Client: My target is a RecJ OB domain-containing protein from a Bacteroidota bacterium, possibly just one domain of it.

Target sequence: MDDQNQIVLRDNHGSETCLVVDSAVPVSSHQLELADLIDSLEPVIELIPQYREFSVPGEKSRGLYLGTTVITKKTEDGAVFLTAVQWLEKPHLWLNAGVTLVRALESIEPNSAIEIEFLGLKGRVKLYQVRLLA

Starting minibinder, 93 residues: SDEKVAFLKNFLAKLKAGTATKEDYWDAFEFILDNLADDVDDDSFYDDLNYNMNQGYAPPPGLSPEEKAAILARFIKYMEKVLALLKAKIAAQ

In silico complex, binder last:
């Protein structure tokens, strides 16, 4: 009983603090069955958007176009605010602020199915081909 | 040559007058990509171009008029450097 109710916390100096749980929430057999099921589940959607980097020409991403947003980039000269396009490629919620990509999607309605293909670099500028999917 | 310098001078004049359109920004971007892509290698330039070109397309964060003016002024300084770089490149031919 006592061993199951102890939690040991260590700091960076090797000091230990022991926490004793005097009363724990009961776990039902239904809750145990649900916990076993969780290992077989897959994530549906990542809730925090991530920047989609493209590095290999011919690399593609397909998803549901969600429209534009604004992201902030910290630089040594202060903050920079970028218009970015956002699309859902499950389970990922992607962003990209490439000038040519934002321009290509300017006239495309949100909730359109799109394919983005990275074409390569010209100088420091990444080039893209965008296709509507039907 | 003189046509290329005149193009950038005209765009810069529109920036300073506050009359540059989104298409003016895009045309300048294409010009730089076609003529100066290897020479304009500062990510900060392309970032500021993104912001200034797209202000009417995507809502900016709640920036004050002073902050918006400062971002435009920074981009104008970049464009003055780009014009000088074009002139130097032409003079070296």
């Amino acid at each position: 009983m006592d061993d199951q109710n102890q939690i040991v916390l260590r700091d960076n100096h090797g000091s230990e603090t022991c926490l004793v749980v005097d009363s724990a929430v009961p776990v039902s057999s239904h809750q145990l069955e649900l916990a076993d099921l969780i290992d077989s589940l897959e994530p549906v959607i990542e809730l925090i958007p991530q920047y989609r980097e493209f590095s290999v020409p011919g690399e593609k991403s397909r998803g549901l176009y969600l429209g534009t947003t604004v992201i902030t980039k910290k630089t040594e000269d202060g903050a920079v605010f970028l218009t970015a396009v956002q699309w859902l490629e499950k389970p990922h919620l992607w962003l990209n602020a490439g000038v040519t990509l934002v321009r290509a999607l300017e006239s495309i309605e949100p909730n359109s199915a799109i394919e983005i293909e990275f074409l390569g670099l010209k100088g420091r500028v990444k080039l893209y081909q965008v296709r509507l999917l039907a | 040559s003189d046509e290329k310098v005149a193009f950038l001078k005209n765009f810069l004049a529109k920036l300073k007058a506050g009359t540059a359109t989104k298409e003016d920004y895009w045309d300048a971007f294409e010009f730089i990509l076609d003529n100066l892509a290897d020479d304009v290698d500062d990510d900060s330039f392309y970032d500021d171009l993104n912001y200034n070109m797209n202000q009417g397309y995507a809502p900016p964060p709640g920036l004050s008029p002073e902050e918006k003016a400062a971002i435009l002024a920074r981009f104008i300084k970049y464009m003055e450097k780009v014009l000088a770089l074009l002139k130097a490149k032409i003079a070296a031919q």

What is the site like?

Consultant: It spans a target helix bearing V99, T100, V102, R103 and E106, strands bearing K73, V80 to T83, K122 and V125, and nearby loops, one with R124. The binder meets it mainly through its second and third helices. Every structure and binding effect here is a model's prediction, with no experiment behind it.

Client: The first trial is D42S/D43E. What happens?

Consultant: The pair is predicted to be tolerated, with no real change. Position 42, in a binder loop, only grazes the target's R124 either way. On the third helix, E43 trades a salt bridge with R124 for one with the target's K73, while the binder's D41 pairs with R124, which may compensate. The starting design remains the template, the best so far, on which each trial builds.

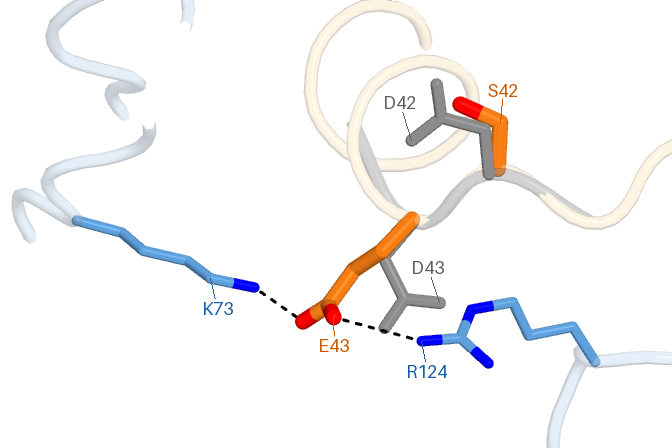
D42S/D43E beside the target's K73 and R124, with old side chains gray, new ones orange and target residues blue. The close-ups each come from a single predicted structure, whose polar contacts are dashed; only those that persist from model to model count as bonds in the text.

Client: What about E23Q/L63M?

Consultant: It comes out level in the prediction and is not kept. On the second helix, position 23 goes from a salt bridge with the target's R103 to a hydrogen bond, so that charge seems dispensable. In a binder loop, M63 rests against the target's F81 as leucine does.

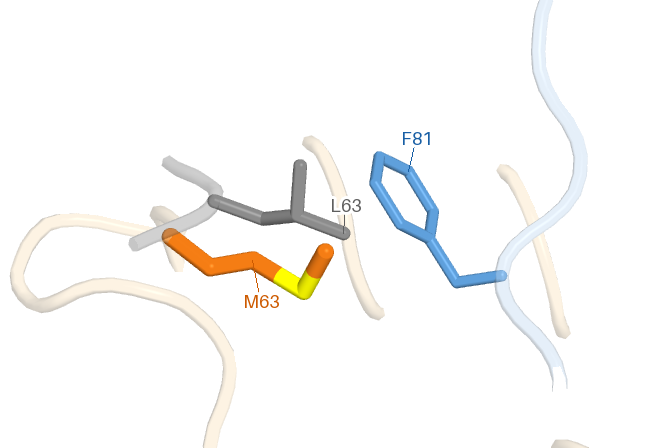
L63M with the target's F81.

Client: And D42I?

Consultant: No change in affinity is expected, so the template stands. Isoleucine, like aspartate, only brushes the target's R124, leaving little contact to gain or lose.

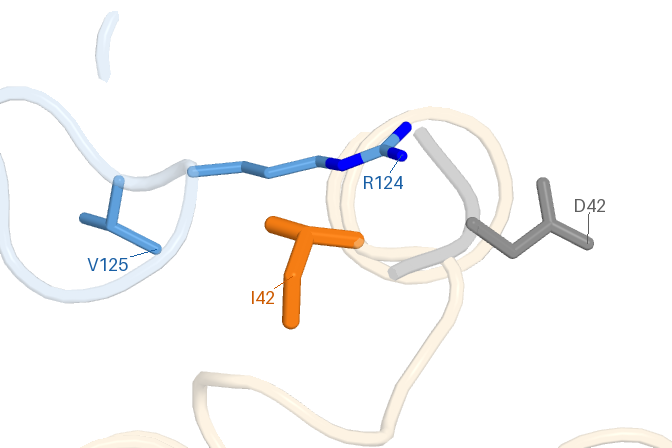
D42I near the target's R124 and V125.

Client: How does D41E fare?

Consultant: It performs about the same in silico and is set aside. The longer loop side chain still lies against the target's R124 and keeps its negative charge, though a backbone hydrogen bond to R124 disappears.

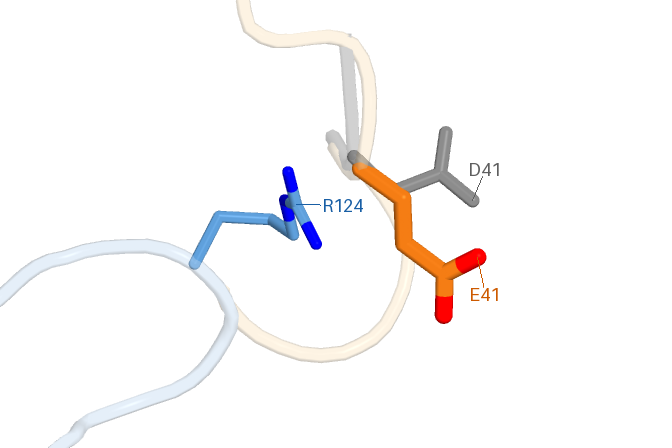
D41E with the target's R124.

Client: Next is L49A/R74E.

Consultant: The prediction is a draw, so neither is kept. Shortening L49 on the third helix removes its contact with the target's V99. R74, on the fourth, skims the target's D77, A79 and V80, and glutamate loses even that. The binder repositions and its W26 reaches V99, perhaps making up the loss.

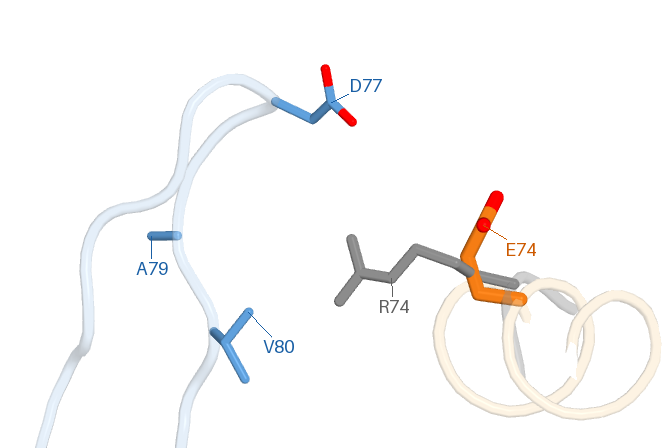
R74E near the target's D77, A79 and V80.

Client: What does D48Y do?

Consultant: It is predicted to be neutral, and the template stays. Either residue at this third-helix position has only glancing contact with the target's V80, so the ring finds little surface to cover.

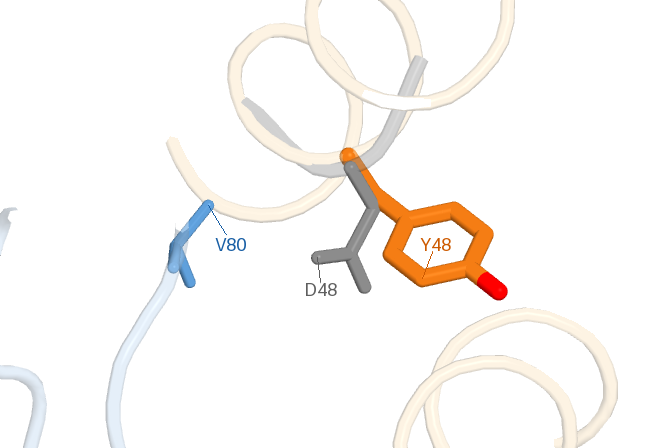
D48Y beside the target's V80.

Client: And K22R?

Consultant: It outperforms the template in silico. On the second helix, lysine forms a salt bridge with the target's E106; arginine keeps it and also lies against that residue. Its broad guanidinium group may engage E106 more fully, outweighing the nearby positive charge of the target's R103. K22R joins the template.

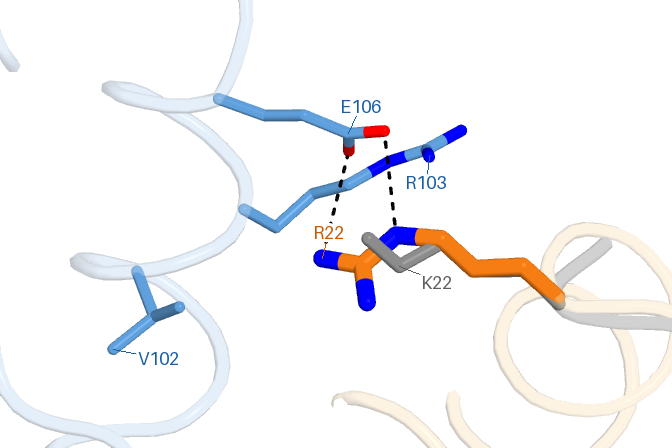
K22R with the target's V102, R103 and E106.

Client: What about A70E?

Consultant: It is expected to enhance affinity greatly, and it is carried forward. Neither residue at this fourth-helix position makes a lasting contact with the target, so direct contacts do not explain the gain. The binder does settle differently: its Y46 meets the target's G123 and R124, its N50 hydrogen-bonds to the backbone of the target's V99, and its R22 no longer crowds R103. The benefit may be indirect.

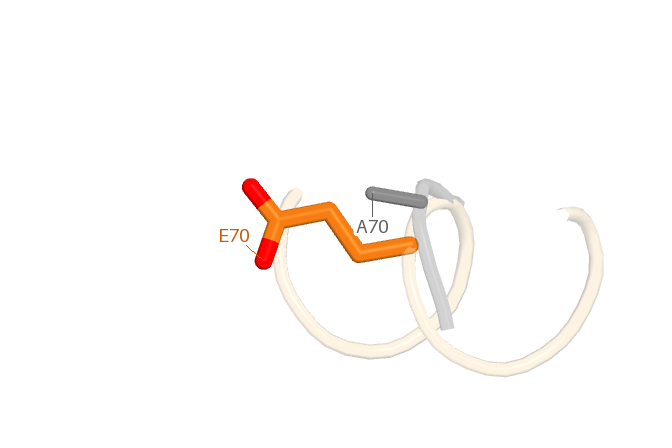
A70E, with no target residue close enough to be drawn.

Client: How about D43Y?

Consultant: That comes out far behind in the prediction and is dropped. Tyrosine can lie against the target's R124 but cannot replace aspartate's salt bridge. The binder moves, losing the contacts that Y46 and N50 have just gained. Since glutamate is tolerated here alongside D42S, a negative charge is probably what suits this position.

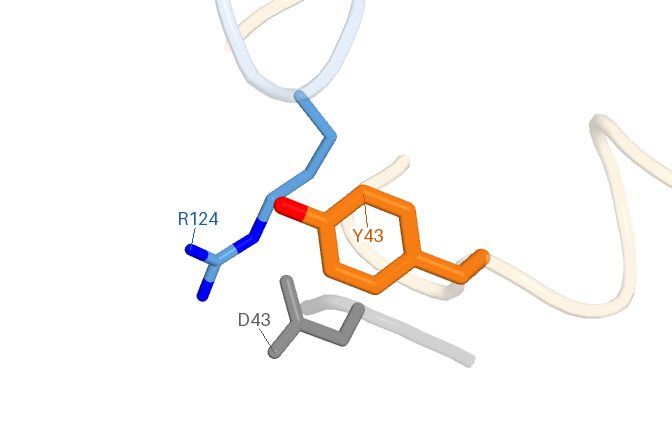
D43Y with the target's R124, the old binder laid onto the new pose.

Client: And N54T?

Consultant: It is predicted to be severely damaging. In this template, N54 on the third helix touches the target's L82 and T83 and hydrogen-bonds to the backbone of both T83 and A97. Threonine contacts and hydrogen-bonds to T83 alone. Its short, branched side chain probably cannot bridge the strand and loop as the amide does, so N54 stays.

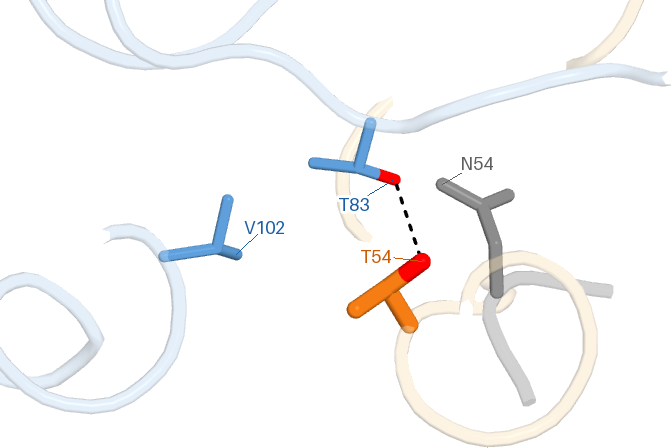
N54T with the target's T83 and V102, the old binder laid onto the new pose.

Client: Next is D41I/E67P.

Consultant: The pair underperforms badly in silico and is discarded; the model cannot place the binder reliably. Isoleucine cannot form the salt bridge that D41 now makes with the target's R124. E67 has only a fleeting contact with the target's F81, but proline could disturb the fourth helix. Either substitution, or both, could be responsible.

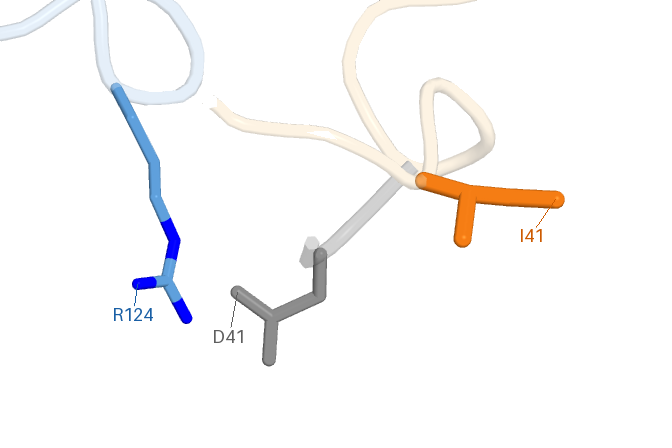
D41I with the target's R124, the variant laid onto the earlier design's pose.

Client: What about N52T/A58F?

Consultant: This pair comes out ahead in the prediction, and both enter the template. Position 52 on the third helix has no persistent target contact before or after. In the following loop, A58 touches only the target's T83, with a backbone hydrogen bond. F58 keeps that and spreads its ring over the target's V99, V102, R103 and E106. Covering this partly hydrophobic helix face is a plausible reason, though no trial separates the substitutions.

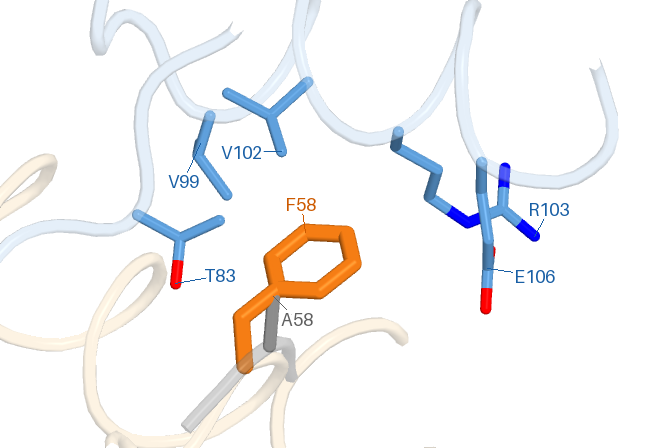
A58F with the target's T83, V99, V102, R103 and E106.

Client: And R22Y/F58W?

Consultant: Together they are expected to reduce affinity sharply, so neither is kept. Y22 offers the target's E106 a hydrogen bond in place of a salt bridge. W58 covers much the same patch as phenylalanine but loses E106 and the backbone bond to T83. The binder's W26 also leaves the target's V99 and T100. Lost charge, extra bulk or both may be the cause.

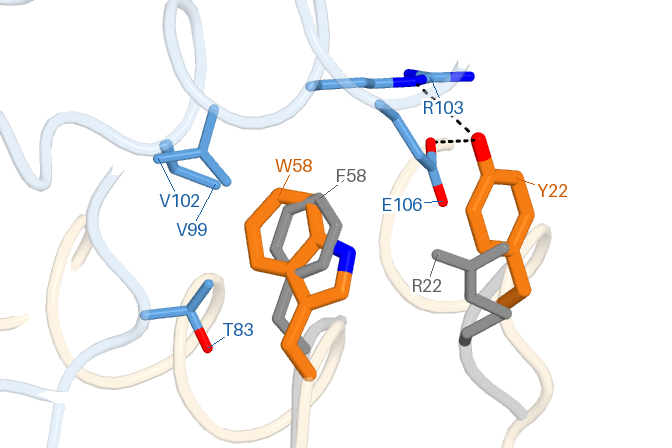
R22Y/F58W with the target's T83, V99, V102, R103 and E106.

Client: What does R74P do?

Consultant: The template outperforms it by a wide margin in silico. R74 now hydrogen-bonds to the backbone of the target's D77 and A79, and proline loses those contacts. Glutamate is tolerated in the earlier L49A/R74E pair, where arginine has little contact to lose, so the cost may reflect these newer bonds, proline straining the fourth helix, or both. R74 stays.

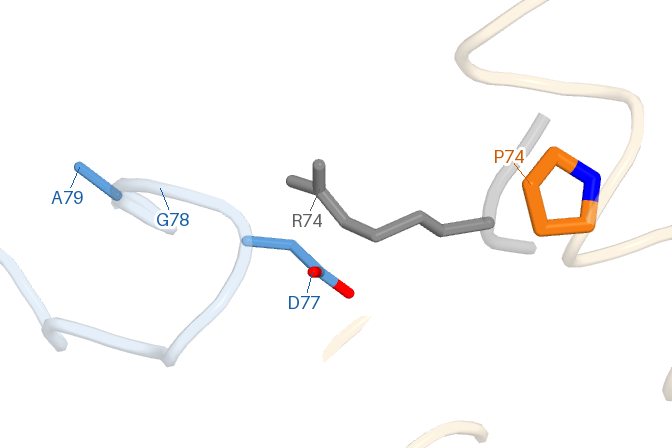
R74P near the target's D77, G78 and A79.

Client: How does N54S fare?

Consultant: It comes out behind in the prediction and is not adopted. Serine still touches the target's V99 but loses L82 and the hydrogen bonds to the backbone of T83 and A97. As with threonine, a short hydroxyl side chain seems a poor stand-in for the amide.

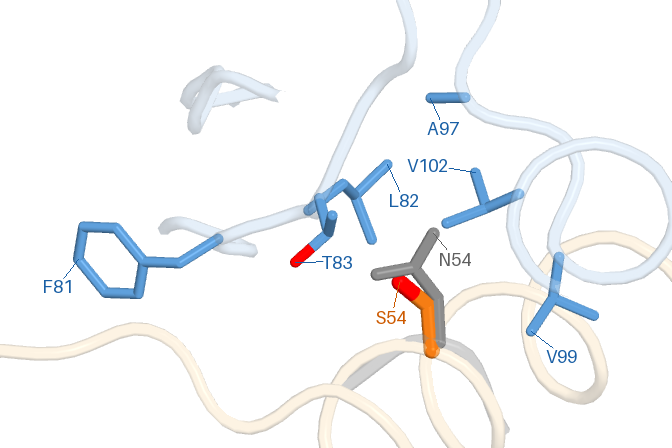
N54S among the target's F81, L82, T83, A97, V99 and V102.

Client: And D42W?

Consultant: A large drop in affinity is predicted, so D42 stays. Tryptophan loses the faint contact with the target's R124, and farther off the binder's F58 loses the target's V99 and R103. The local contacts do not explain this. Serine and isoleucine are tolerated on the starting template, so bulk may matter here, or the newer template may be less forgiving.

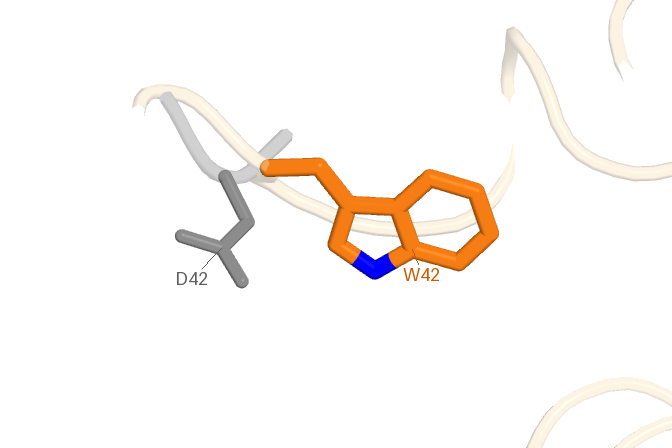
D42W, with no target residue near enough to be shown.

Client: What about R22S?

Consultant: It underperforms in silico, and the template keeps arginine. Serine is short and uncharged, and the salt bridge to the target's E106 vanishes with no contact replacing it at this position. That supports the value of a long, positive side chain here.

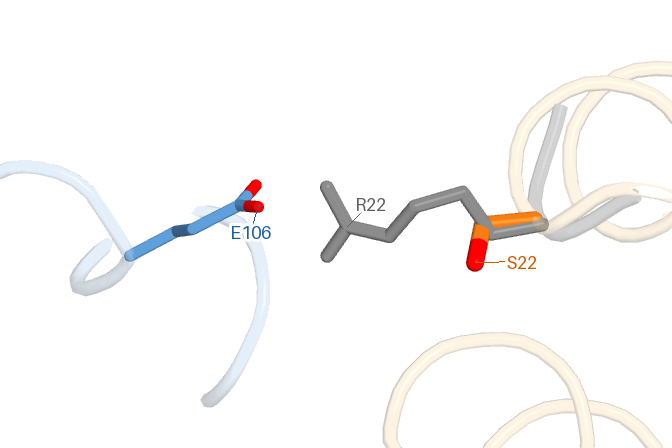
R22S with the target's E106.

Client: And Q55F?

Consultant: It is predicted to be tolerated, without gain, and is not kept. On the third helix, Q55 lies against the target's V80 and F81 and hydrogen-bonds to the F81 backbone, whereas phenylalanine only skims F81. The binder's R74 trades its backbone bonds for contacts with the target's T75 and V80, which may compensate.

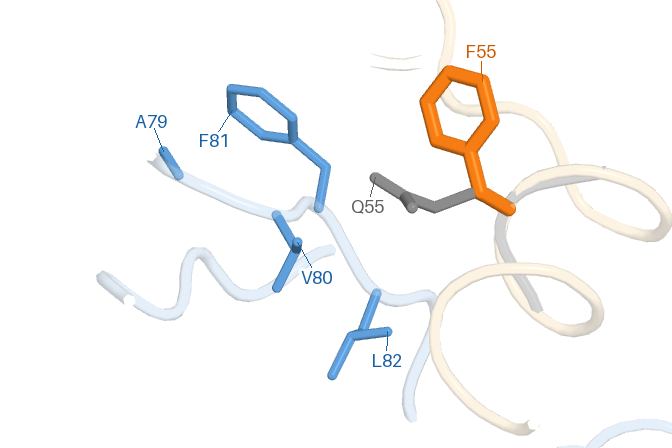
Q55F with the target's A79, V80, F81 and L82.

Client: Which design is best overall?

Consultant: The one carrying K22R/N52T/A58F/A70E. It comes out far ahead of the start in the prediction, with a confidently modelled interface.

Final sequence: SDEKVAFLKNFLAKLKAGTATREDYWDAFEFILDNLADDVDDDSFYDDLNYTMNQGYFPPPGLSPEEKAEILARFIKYMEKVLALLKAKIAAQ

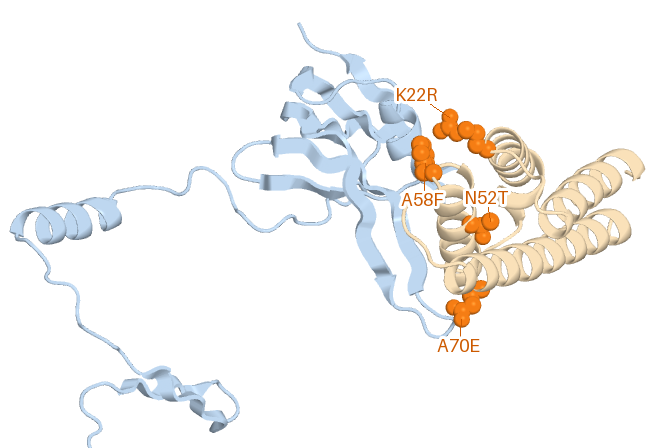
The final complex, with the target pale blue, the binder pale orange and side chains that differ from the start as orange spheres.

Client: So what does this target want from a binder?

Consultant: The predictions favor a hydrophobic center with charge pairs around it. The binder's W26, F29 and M53 cover the target's V99 region, L33 and Y46 meet its V125, and P60, L63 and I71 gather around its F81, though most of these go unvaried. Phenylalanine at binder position 58, introduced with T52, covers the target's helix face.

They favor asparagine at binder position 54 to bond with the backbone of the target's T83 and A97, arginine at 22 facing the target's E106, and acidic residues at 43 and probably 41 near the target's R124. In the final template, R74 reaches the target's backbone around D77, and E70 appears to help indirectly.

They disfavor short hydroxyl side chains at binder positions 22 and 54, tyrosine at 43, tryptophan at 42 and proline at 74, along with the pairs D41I/E67P and R22Y/F58W. Adding a ring at 48 or 55, where it hardly meets the target, brings no predicted gain.